The surface this nanobody covers on its target, a PadR family transcriptional regulator from a Hydrogenedentes bacterium, has two parts. Helices present tyrosines and aliphatic side chains among a few charges, and beside them, strands and a loop offer a lysine, another tyrosine and a proline.

Target sequence: MNDPDTFNIDNWSTQLRKGLVEFCILNMLSQQELYGYDLVKRLTAQPGLAIADGSVYPLLSRMRKVGLVVTRLEESPNGPARKYYALTPEGRRCWAMMNAHWDELARGIESLRGNGTQPGAGP

Starting nanobody: QVQLQESGGGLVQAGGSLRLSCAASGRSLSNYSMGWFRQAPGKEREFVATVDKSGSKTVYADFVKGRFTLSRDNAKNMVYLQMNSLKPEDTAVYYCGATVIGSLVKEDDYYQYWGQGTQVTVSS

Predicted structure:
């Protein structure tokens, strides 16, 4: 049972999740502007995604630097103004392209699993 | 809910020292990383220092250059910022923040709880 060739579901799941955090962030921000703390806590609260707190900070900073998101200040009754994240026009374009690509990918994977095309899967 | 209150600010001459305190109520700080940030009039808020929940790791902004020391006393639910060799450029409102996010975070938008701030004014 300690054979290094034994399949490890955790390793497979880790590989599956690579690259998805940015996609998740874009989807969350497409729905509303979010304070960074709330965004991180909502992401890491998704049990099936197993996203670590520390993996989100560098990504948000990079997304801001490359122009996918911006921050704005909102006054707070309990301390200094808070920085909320929002999608830029380029961020919305990337969000739309990623979702379209995701839909095609998911459809293809389901076809190979023998489930076929989902009824009513139109727009 | 955590409530944070800063104290210890005031007017001091350049070269002087101040010790800021951040008192917490509502919950123990033992599960929180703590940070200090400052904001001068007309400037963006900037990171000063952060310490992890155990007090074993601390990160400072470059402009501190060994002048400030951040410490915490979880038994007293307190965080302290010792500021030495103060300069007029250190004049700002100083804020204490707390977060359960596990990494040492320099970005103020990842802090959940904040105090109301304490004014530090350094005269030349």
């Amino acid at each position: 049972m300690n054979d290094p060739d034994t399949f490890n579901i955790d390793n497979w799941s880790t590989q599956l999740r690579k690259g998805l955090v940015e996609f998740c962030i874009l989807n969350m921000l497409s729905q509303q502007e979010l304070y960074g703390y709330d965004l991180v806590k909502r992401l890491t609260a998704q049990p099936g995604l197993a996203i670590a707190d520390g993996s989100v900070y560098p990504l948000l900073s990079r997304m801001r630097k490359v122009g996918l998101v911006v921050t704005r200040l909102e006054e707070s009754p309990n301390g200094p103004a808070r920085k909320y994240y929002a999608l830029t026009p380029e961020g919305r374009r990337c969000w739309a392209m990623m979702n379209a690509h995701w839909d095609e990918l998911a459809r293809g994977i389901e076809s190979l699993r023998g489930n076929g095309t989902q009824p009513g899967a139109g727009p | 809910q955590v409530q944070l209150q800063e104290s210890g600010g005031g007017l001091v001459q350049a070269g002087g020292s101040l010790r800021l305190s951040c008192a917490a109520s509502g919950r123990s700080l033992s599960n929180y990383s703590m940070g200090w940030f400052r904001q001068a009039p007309g400037k963006e808020r900037e990171f000063v220092a952060t310490v992890d929940k155990s007090g074993s790791k601390t990160v400072y902004a470059d402009f501190v250059k060994g002048r400030f020391t951040l410490s915490r006393d979880n038994a007293k639910n307190m965080v302290y910022l010792q500021m030495n060799s103060l300069k007029p450029e250190d004049t700002a409102v100083y804020y204490c923040g707390a977060t359960v996010i596990g990494s040492l975070v320099k970005e103020d938008d990842y802090y959940q709880y904040w105090g109301q701030g304490t004014q530090v004014t350094v005269s030349s």

Computation, not experiment, underlies every structure and every effect on binding described here. Residues are numbered sequentially along each chain, not by an antibody scheme.

At the outset, the binder's third complementarity-determining loop, CDR3, lies across the helices and reaches target Tyr35, Lys83 and Tyr85. Framework residues Arg45, Tyr95 and Trp114 gather around target Pro80. Each mutant is made from, and compared with, the parent sequence, meaning the best design so far. All changes are in the binder.

The first mutant, p.Asp108Phe, replaces an aspartate that forms a salt bridge with target Lys83 and a backbone hydrogen bond to target Tyr35. With this change, predicted binding suffers greatly. The binder has no reliable placement, so its new contacts are unknown. A bulky, uncharged ring is plausibly a poor substitute for a small carboxylate beside the lysine.

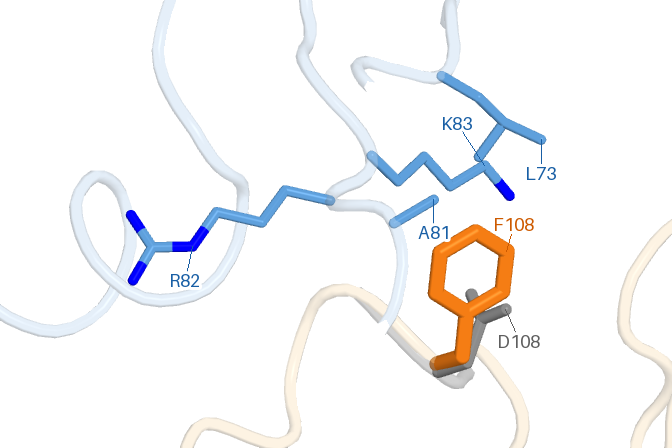
The p.Asp108Phe change near target Arg82 and Lys83, with the old side chain in gray, the new one in orange and target residues in blue. Dashes in these pictures mark polar contacts in a single prediction; only those that persist from model to model count as bonds in the text.

The mutant p.Ser103Val/p.Asp109Asn/p.Gln112Thr alters three CDR3 residues. Ser103 only grazes target Gly54. Asp109 rests against target Tyr35, Gly36, Lys83 and Tyr85, hydrogen-bonding to Tyr85 and the Tyr37 backbone, while Gln112 bonds to target Tyr37 and Arg82. If you make these changes, computed binding goes down sharply. No dependable complex emerges, and the loss cannot be assigned to any one of them.

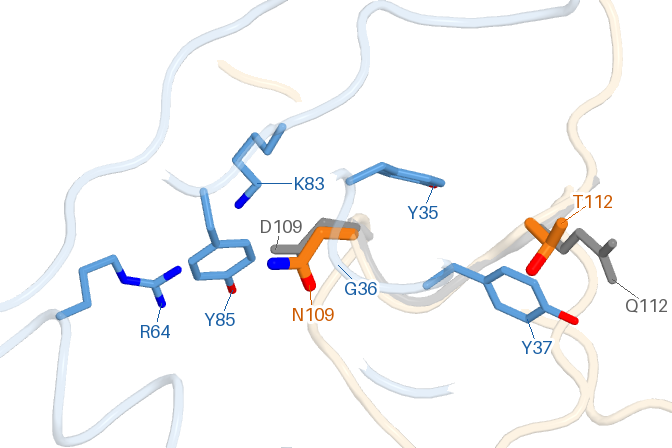
The p.Asp109Asn/p.Gln112Thr changes, overlaid on the earlier pose, with target Tyr35, Tyr37, Lys83 and Tyr85.

In p.Thr99Ser, a methyl group is removed from a CDR3 residue that just brushes target Tyr37. Carrying this change, the binder is expected to attach far less firmly. Its position becomes uncertain, which so marginal a contact does not explain. The threonine may help shape the loop.

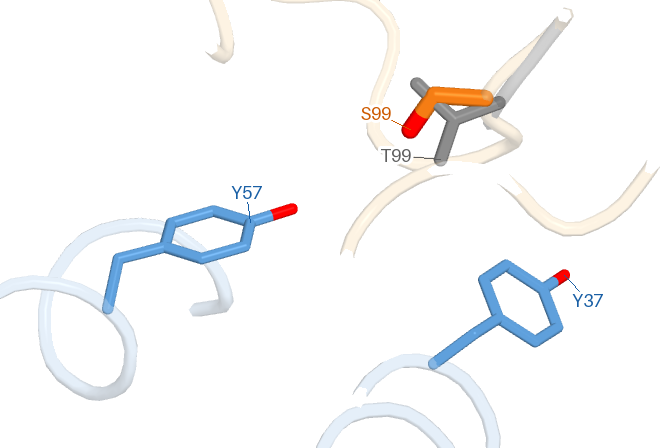
The p.Thr99Ser change, overlaid on the earlier pose, with target Tyr37 and Tyr57.

The change p.Asp108Glu keeps the charge facing target Lys83 but extends the side chain by one carbon. Modeling suggests that it loosens binding greatly relative to the parent sequence. No settled arrangement is found. Negative charge alone appears insufficient here, and aspartate's short reach or its influence on the backbone may matter.

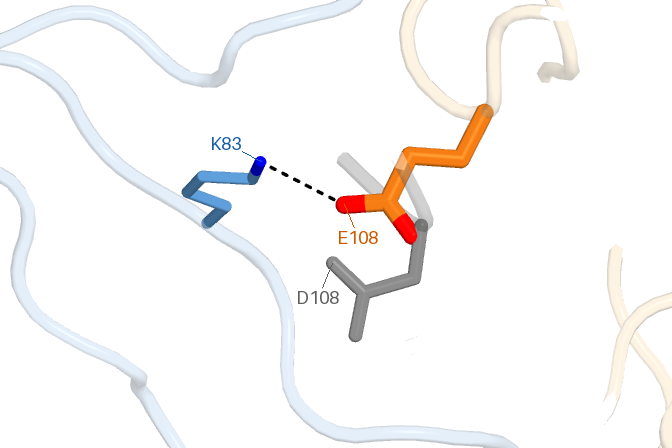
The p.Asp108Glu change beside target Lys83.

With p.Asp109Val, a branched hydrocarbon replaces the carboxylate that lies against target Lys83 and bonds to Tyr85. Predicted binding suffers severely. The model cannot place the binder with confidence, but valine's side chain can neither accept a hydrogen bond nor complement a lysine, a likely handicap at this polar spot.

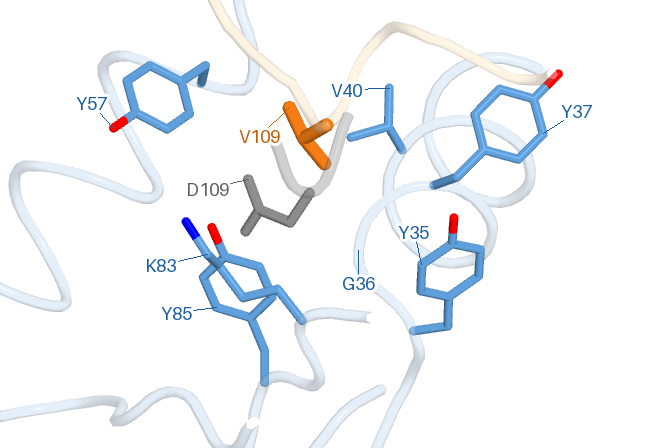
The p.Asp109Val change among target Tyr35, Tyr37, Lys83 and Tyr85.

The mutant p.Ile101Val shortens a CDR3 side chain lying on target Tyr37, Val40 and Asp53. If you make this change, expected binding falls a long way. The resulting complex is too uncertain to read. One inference is that valine is too small to cover this helical patch.

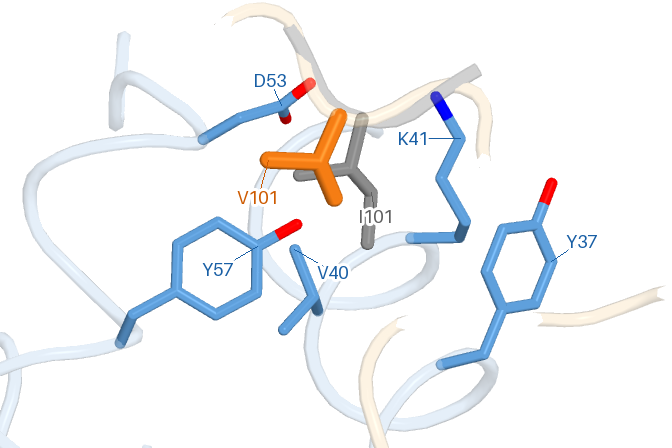
The p.Ile101Val change, overlaid on the earlier pose, with target Tyr37, Val40 and Asp53.

In p.Asp109Phe, an aromatic ring takes the place of the aspartate nestled against target Tyr35, Gly36, Lys83 and Tyr85. So altered, the binder is predicted to hold much less firmly. It finds no well-defined position. As with valine, the loss of a compact polar group is a reasonable explanation.

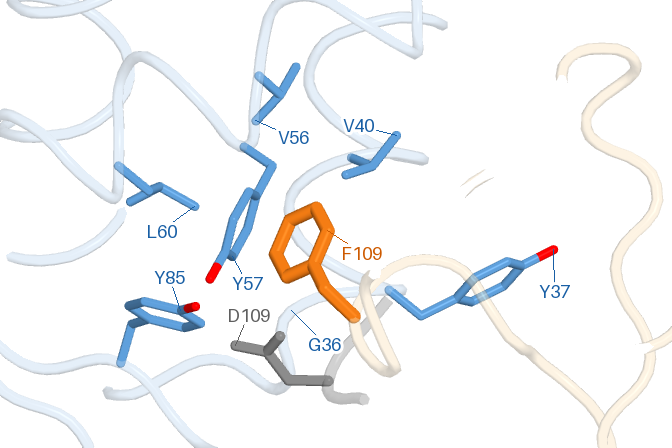
The p.Asp109Phe change with target Gly36, Tyr37, Tyr57 and Tyr85.

The change p.Val100Pro affects a CDR3 valine in contact with target Tyr37 and Lys41. The modeled complex suggests that it tightens binding, and this mutant becomes the parent sequence. Proline keeps only the Tyr37 contact, and binder Tyr110 loses touch with target Gly36 and Leu60. The contacts therefore do not explain the gain. Proline restricts the backbone and may favor a useful loop shape.

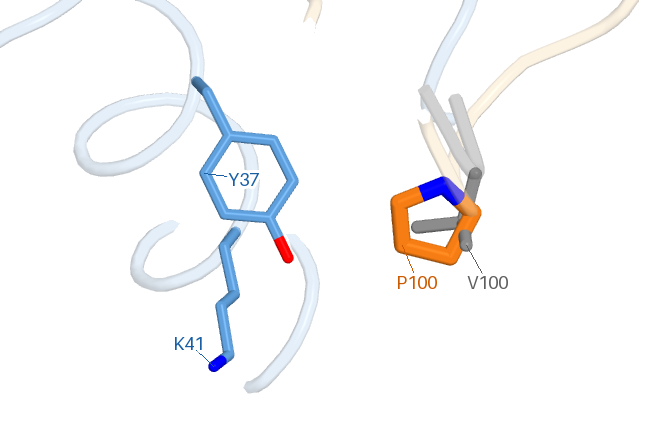
The p.Val100Pro change beside target Tyr37 and Lys41.

The mutant p.Ile101Arg puts a positive charge where isoleucine meets target Tyr37, Val40 and Asp53. Here, computed binding suffers heavily. Arginine stays on Tyr37, hydrogen-bonds to target Thr44 and forms a salt bridge with Asp53. However, both it and binder Tyr110 leave Val40, and backbone bonds from binder Gly102 to target Asp53 and from binder Asp108 to target Tyr35 disappear. The new polar links apparently fail to repay these losses.

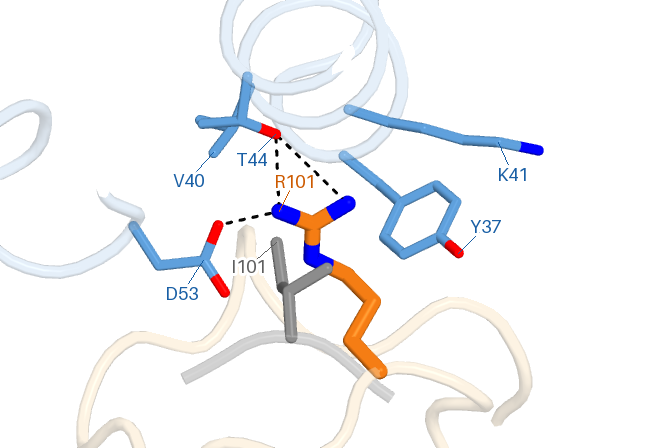
The p.Ile101Arg change with target Tyr37, Val40, Thr44 and Asp53.

In p.Glu107Ile/p.Tyr110Phe/p.Tyr111Ile, three CDR3 side chains lose polar groups. Glu107 leans on target Tyr57, Tyr110 touches target Val40 and Tyr57 and bonds to the latter's backbone, and Tyr111 uses its own backbone to bond to target Tyr35. If you make all three changes, predicted binding goes up, and they pass into the parent sequence.

Ile107 and Ile111 keep their predecessors' contacts, while Phe110 fits against target Gly36, Val40, Tyr57 and Leu60. Binder Asp109 gains a salt bridge to target Lys83, and binder Gly102 loses its bond to target Asp53. A better match to a largely nonpolar surface is plausible, though this mutant alone cannot apportion the credit.

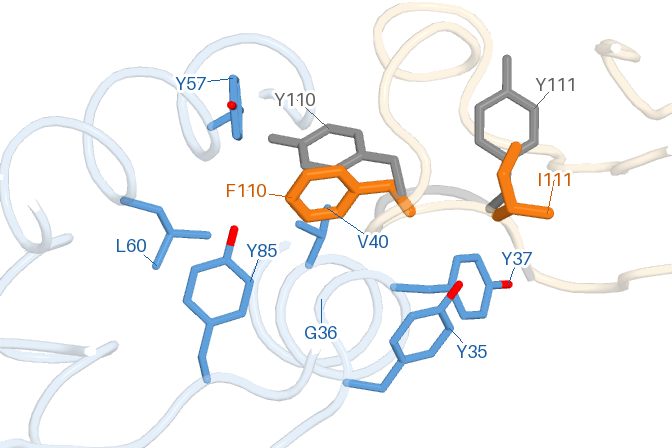
The p.Tyr110Phe/p.Tyr111Ile changes with target Tyr35, Val40, Tyr57 and Leu60.

The mutant p.Ser28Thr/p.Pro100Val/p.Ile101Leu involves a CDR1 serine with no lasting target contact, the proline on target Tyr37, and the isoleucine on target Tyr37, Val40 and Asp53. Carrying these changes, the binder is expected to attach about as firmly as before, and the parent sequence stays. Thr28 remains free of stable contacts, Val100 touches Tyr37, and Leu101 adds target Lys41 to isoleucine's partners. Leucine seems acceptable in this company, although opposing effects could be cancelling.

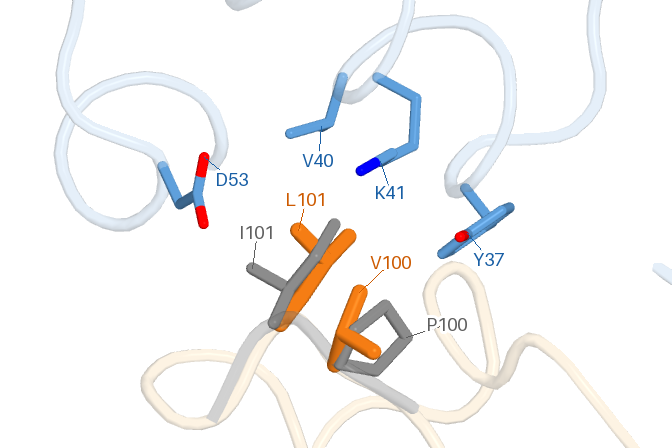
The p.Pro100Val/p.Ile101Leu changes with target Tyr37, Val40, Lys41 and Asp53.

The change p.Thr99Asp introduces a charge where threonine skims target Tyr37. Against the parent sequence, the model indicates much looser binding. Aspartate makes only glancing contact with target Tyr57, while binder Ile101 shifts from Tyr37 to Tyr57 and binder Ile107 loses Tyr57. Together with the serine result, this suggests that threonine acts indirectly, by organizing its neighbors.

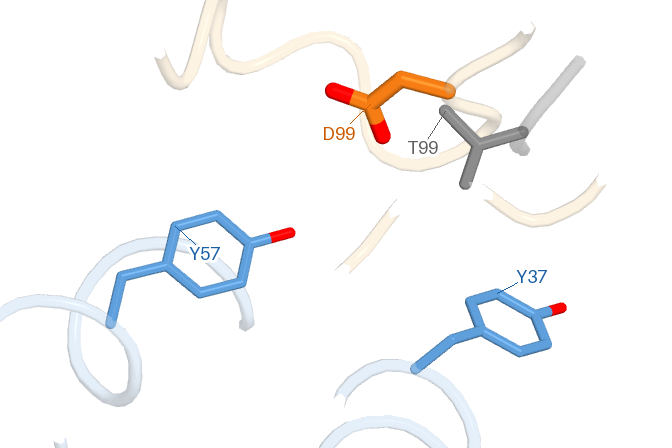
The p.Thr99Asp change near target Tyr37 and Tyr57.

With p.Asp109Tyr, the binder gives up an aspartate that now pairs with target Lys83 and bonds to target Tyr85 and the Tyr37 backbone. Modeled binding suffers badly. Tyrosine lies against target Tyr35, Lys83 and Tyr85 and makes backbone bonds with Gly36 and Tyr37, but the aspartate's salt bridge and Tyr85 bond are gone. Binder Glu44 pairs with Lys83 instead, apparently without making up for a carboxylate at this position.

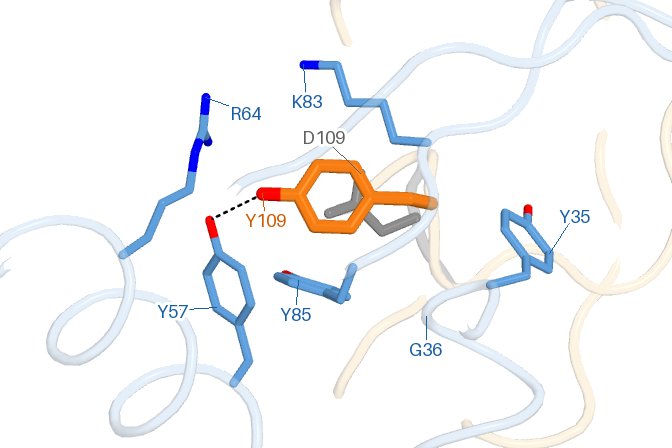
The p.Asp109Tyr change among target Tyr35, Gly36, Lys83 and Tyr85.

The mutant p.Gln112Gly deletes a side chain that both rests on and hydrogen-bonds to target Tyr37. If you make this change, computed binding drops steeply. No trustworthy binding geometry remains. Loss of the Tyr37 contacts and glycine's extra flexibility could both contribute.

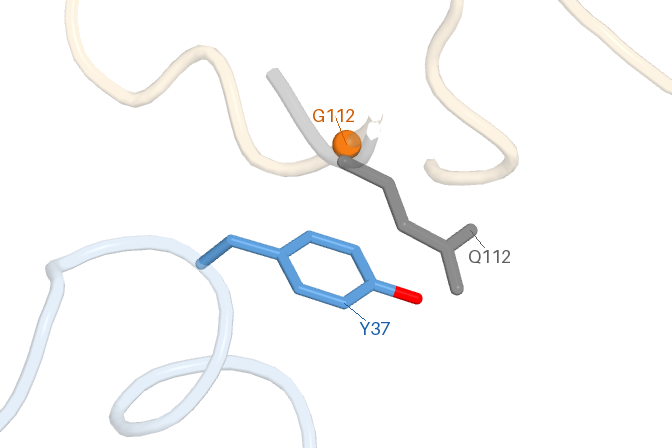
The p.Gln112Gly change, overlaid on the earlier pose, with target Tyr37.

The change p.Ile107Glu restores the original glutamate where isoleucine lies on target Tyr57. With it, the binder is predicted to attach less firmly. Glutamate still touches Tyr57 and adds a hydrogen bond to it, while the salt bridge to target Lys83 passes from binder Asp109 to Asp108. This reversal isolates a benefit of Ile107, perhaps through nonpolar packing on the ring or through its effect on that charge pairing.

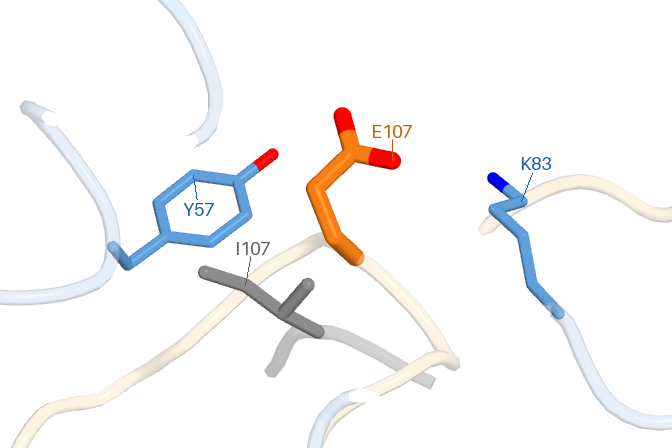
The p.Ile107Glu change with target Tyr57 and Lys83.

In p.Phe110Leu, an aliphatic side chain replaces the ring that spans target Gly36, Val40, Tyr57 and Leu60. The modeled complex points to looser binding than the parent sequence achieves. Leucine reaches only Tyr57, and binder Asp109 gains contact with target Tyr35 but loses its salt bridge to Lys83. Hydrophobicity alone seems inadequate, and the site probably needs the breadth of a ring.

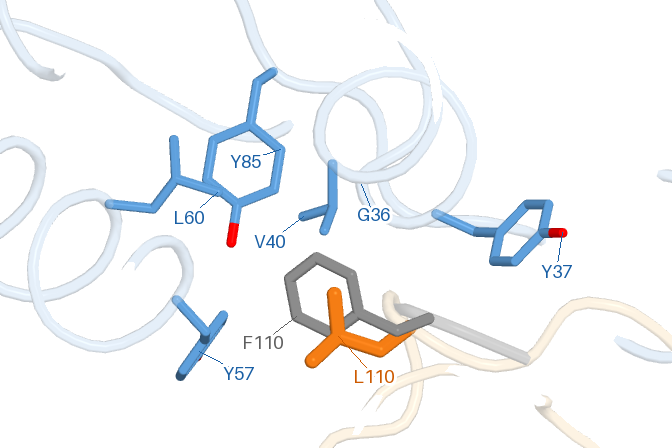
The p.Phe110Leu change among target Gly36, Val40, Tyr57 and Leu60.

The mutant p.Ile101Tyr sets a phenol ring where isoleucine contacts target Tyr37, Val40 and Asp53. With this change, predicted binding improves, and it is kept. Tyrosine has the same partners, while binder Ser103 gains a hydrogen bond to the backbone of target Gly54 and binder Leu104 settles against Asp53. A large, uncharged side chain may cover this patch while helping to seat the adjoining stretch of loop.

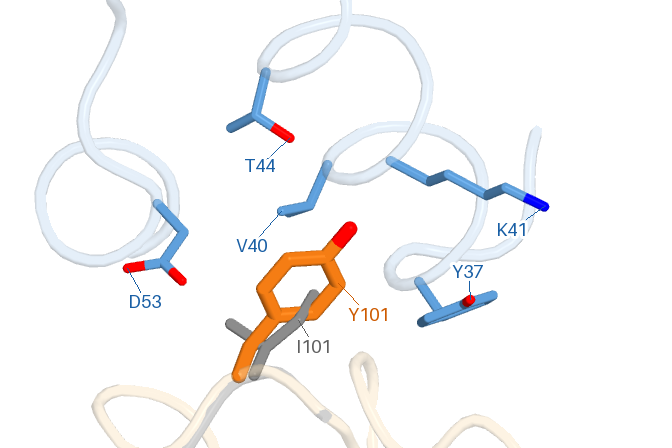
The p.Ile101Tyr change with target Tyr37, Val40, Lys41 and Asp53.

The best design overall carries p.Val100Pro/p.Ile101Tyr/p.Glu107Ile/p.Tyr110Phe/p.Tyr111Ile. Its interface is modeled with confidence, and its predicted binding is far better than that of the starting nanobody.

Final sequence: QVQLQESGGGLVQAGGSLRLSCAASGRSLSNYSMGWFRQAPGKEREFVATVDKSGSKTVYADFVKGRFTLSRDNAKNMVYLQMNSLKPEDTAVYYCGATPYGSLVKIDDFIQYWGQGTQVTVSS

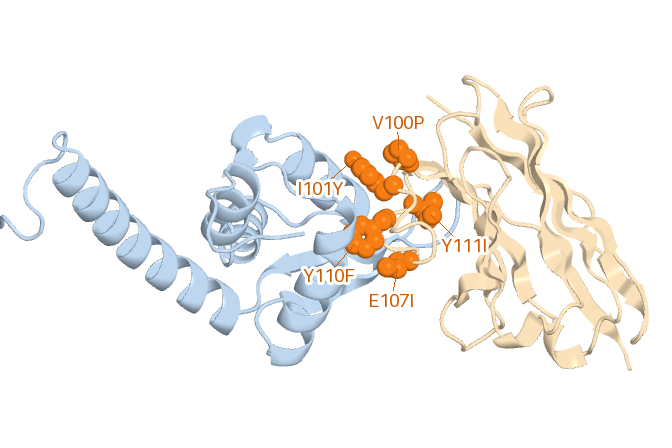
The whole final complex, with the target in pale blue, the binder in pale orange and side chains that differ from the start as orange spheres.

On this target's helices, the predictions favor ample, uncharged side chains. Binder position 101 does best with tyrosine over target Tyr37, Val40 and Asp53, position 107 prefers isoleucine to glutamate against target Tyr57, and position 110 prefers phenylalanine to leucine across target Gly36, Val40, Tyr57 and Leu60. Threonine at 99 and proline at 100 are also favored, possibly for loop shape.

Alongside this packing, the predictions favor keeping the binder's polar anchors: Asp109 against target Lys83 and Tyr85, Asp108 next to it, and Gln112 on target Tyr37. The backbones of binder residues 108 and 111 bond to target Tyr35. Framework Arg45, Tyr95, Trp114 and Gln116 hold the target loop from Asn78 to Ala81, though no mutant tests them. The changes to avoid, by these predictions, are replacing either aspartate, stripping the side chain from 112, shrinking 101 or 110, disturbing Thr99, and placing arginine at 101 or glutamate at 107, even when a new hydrogen bond or salt bridge is on offer.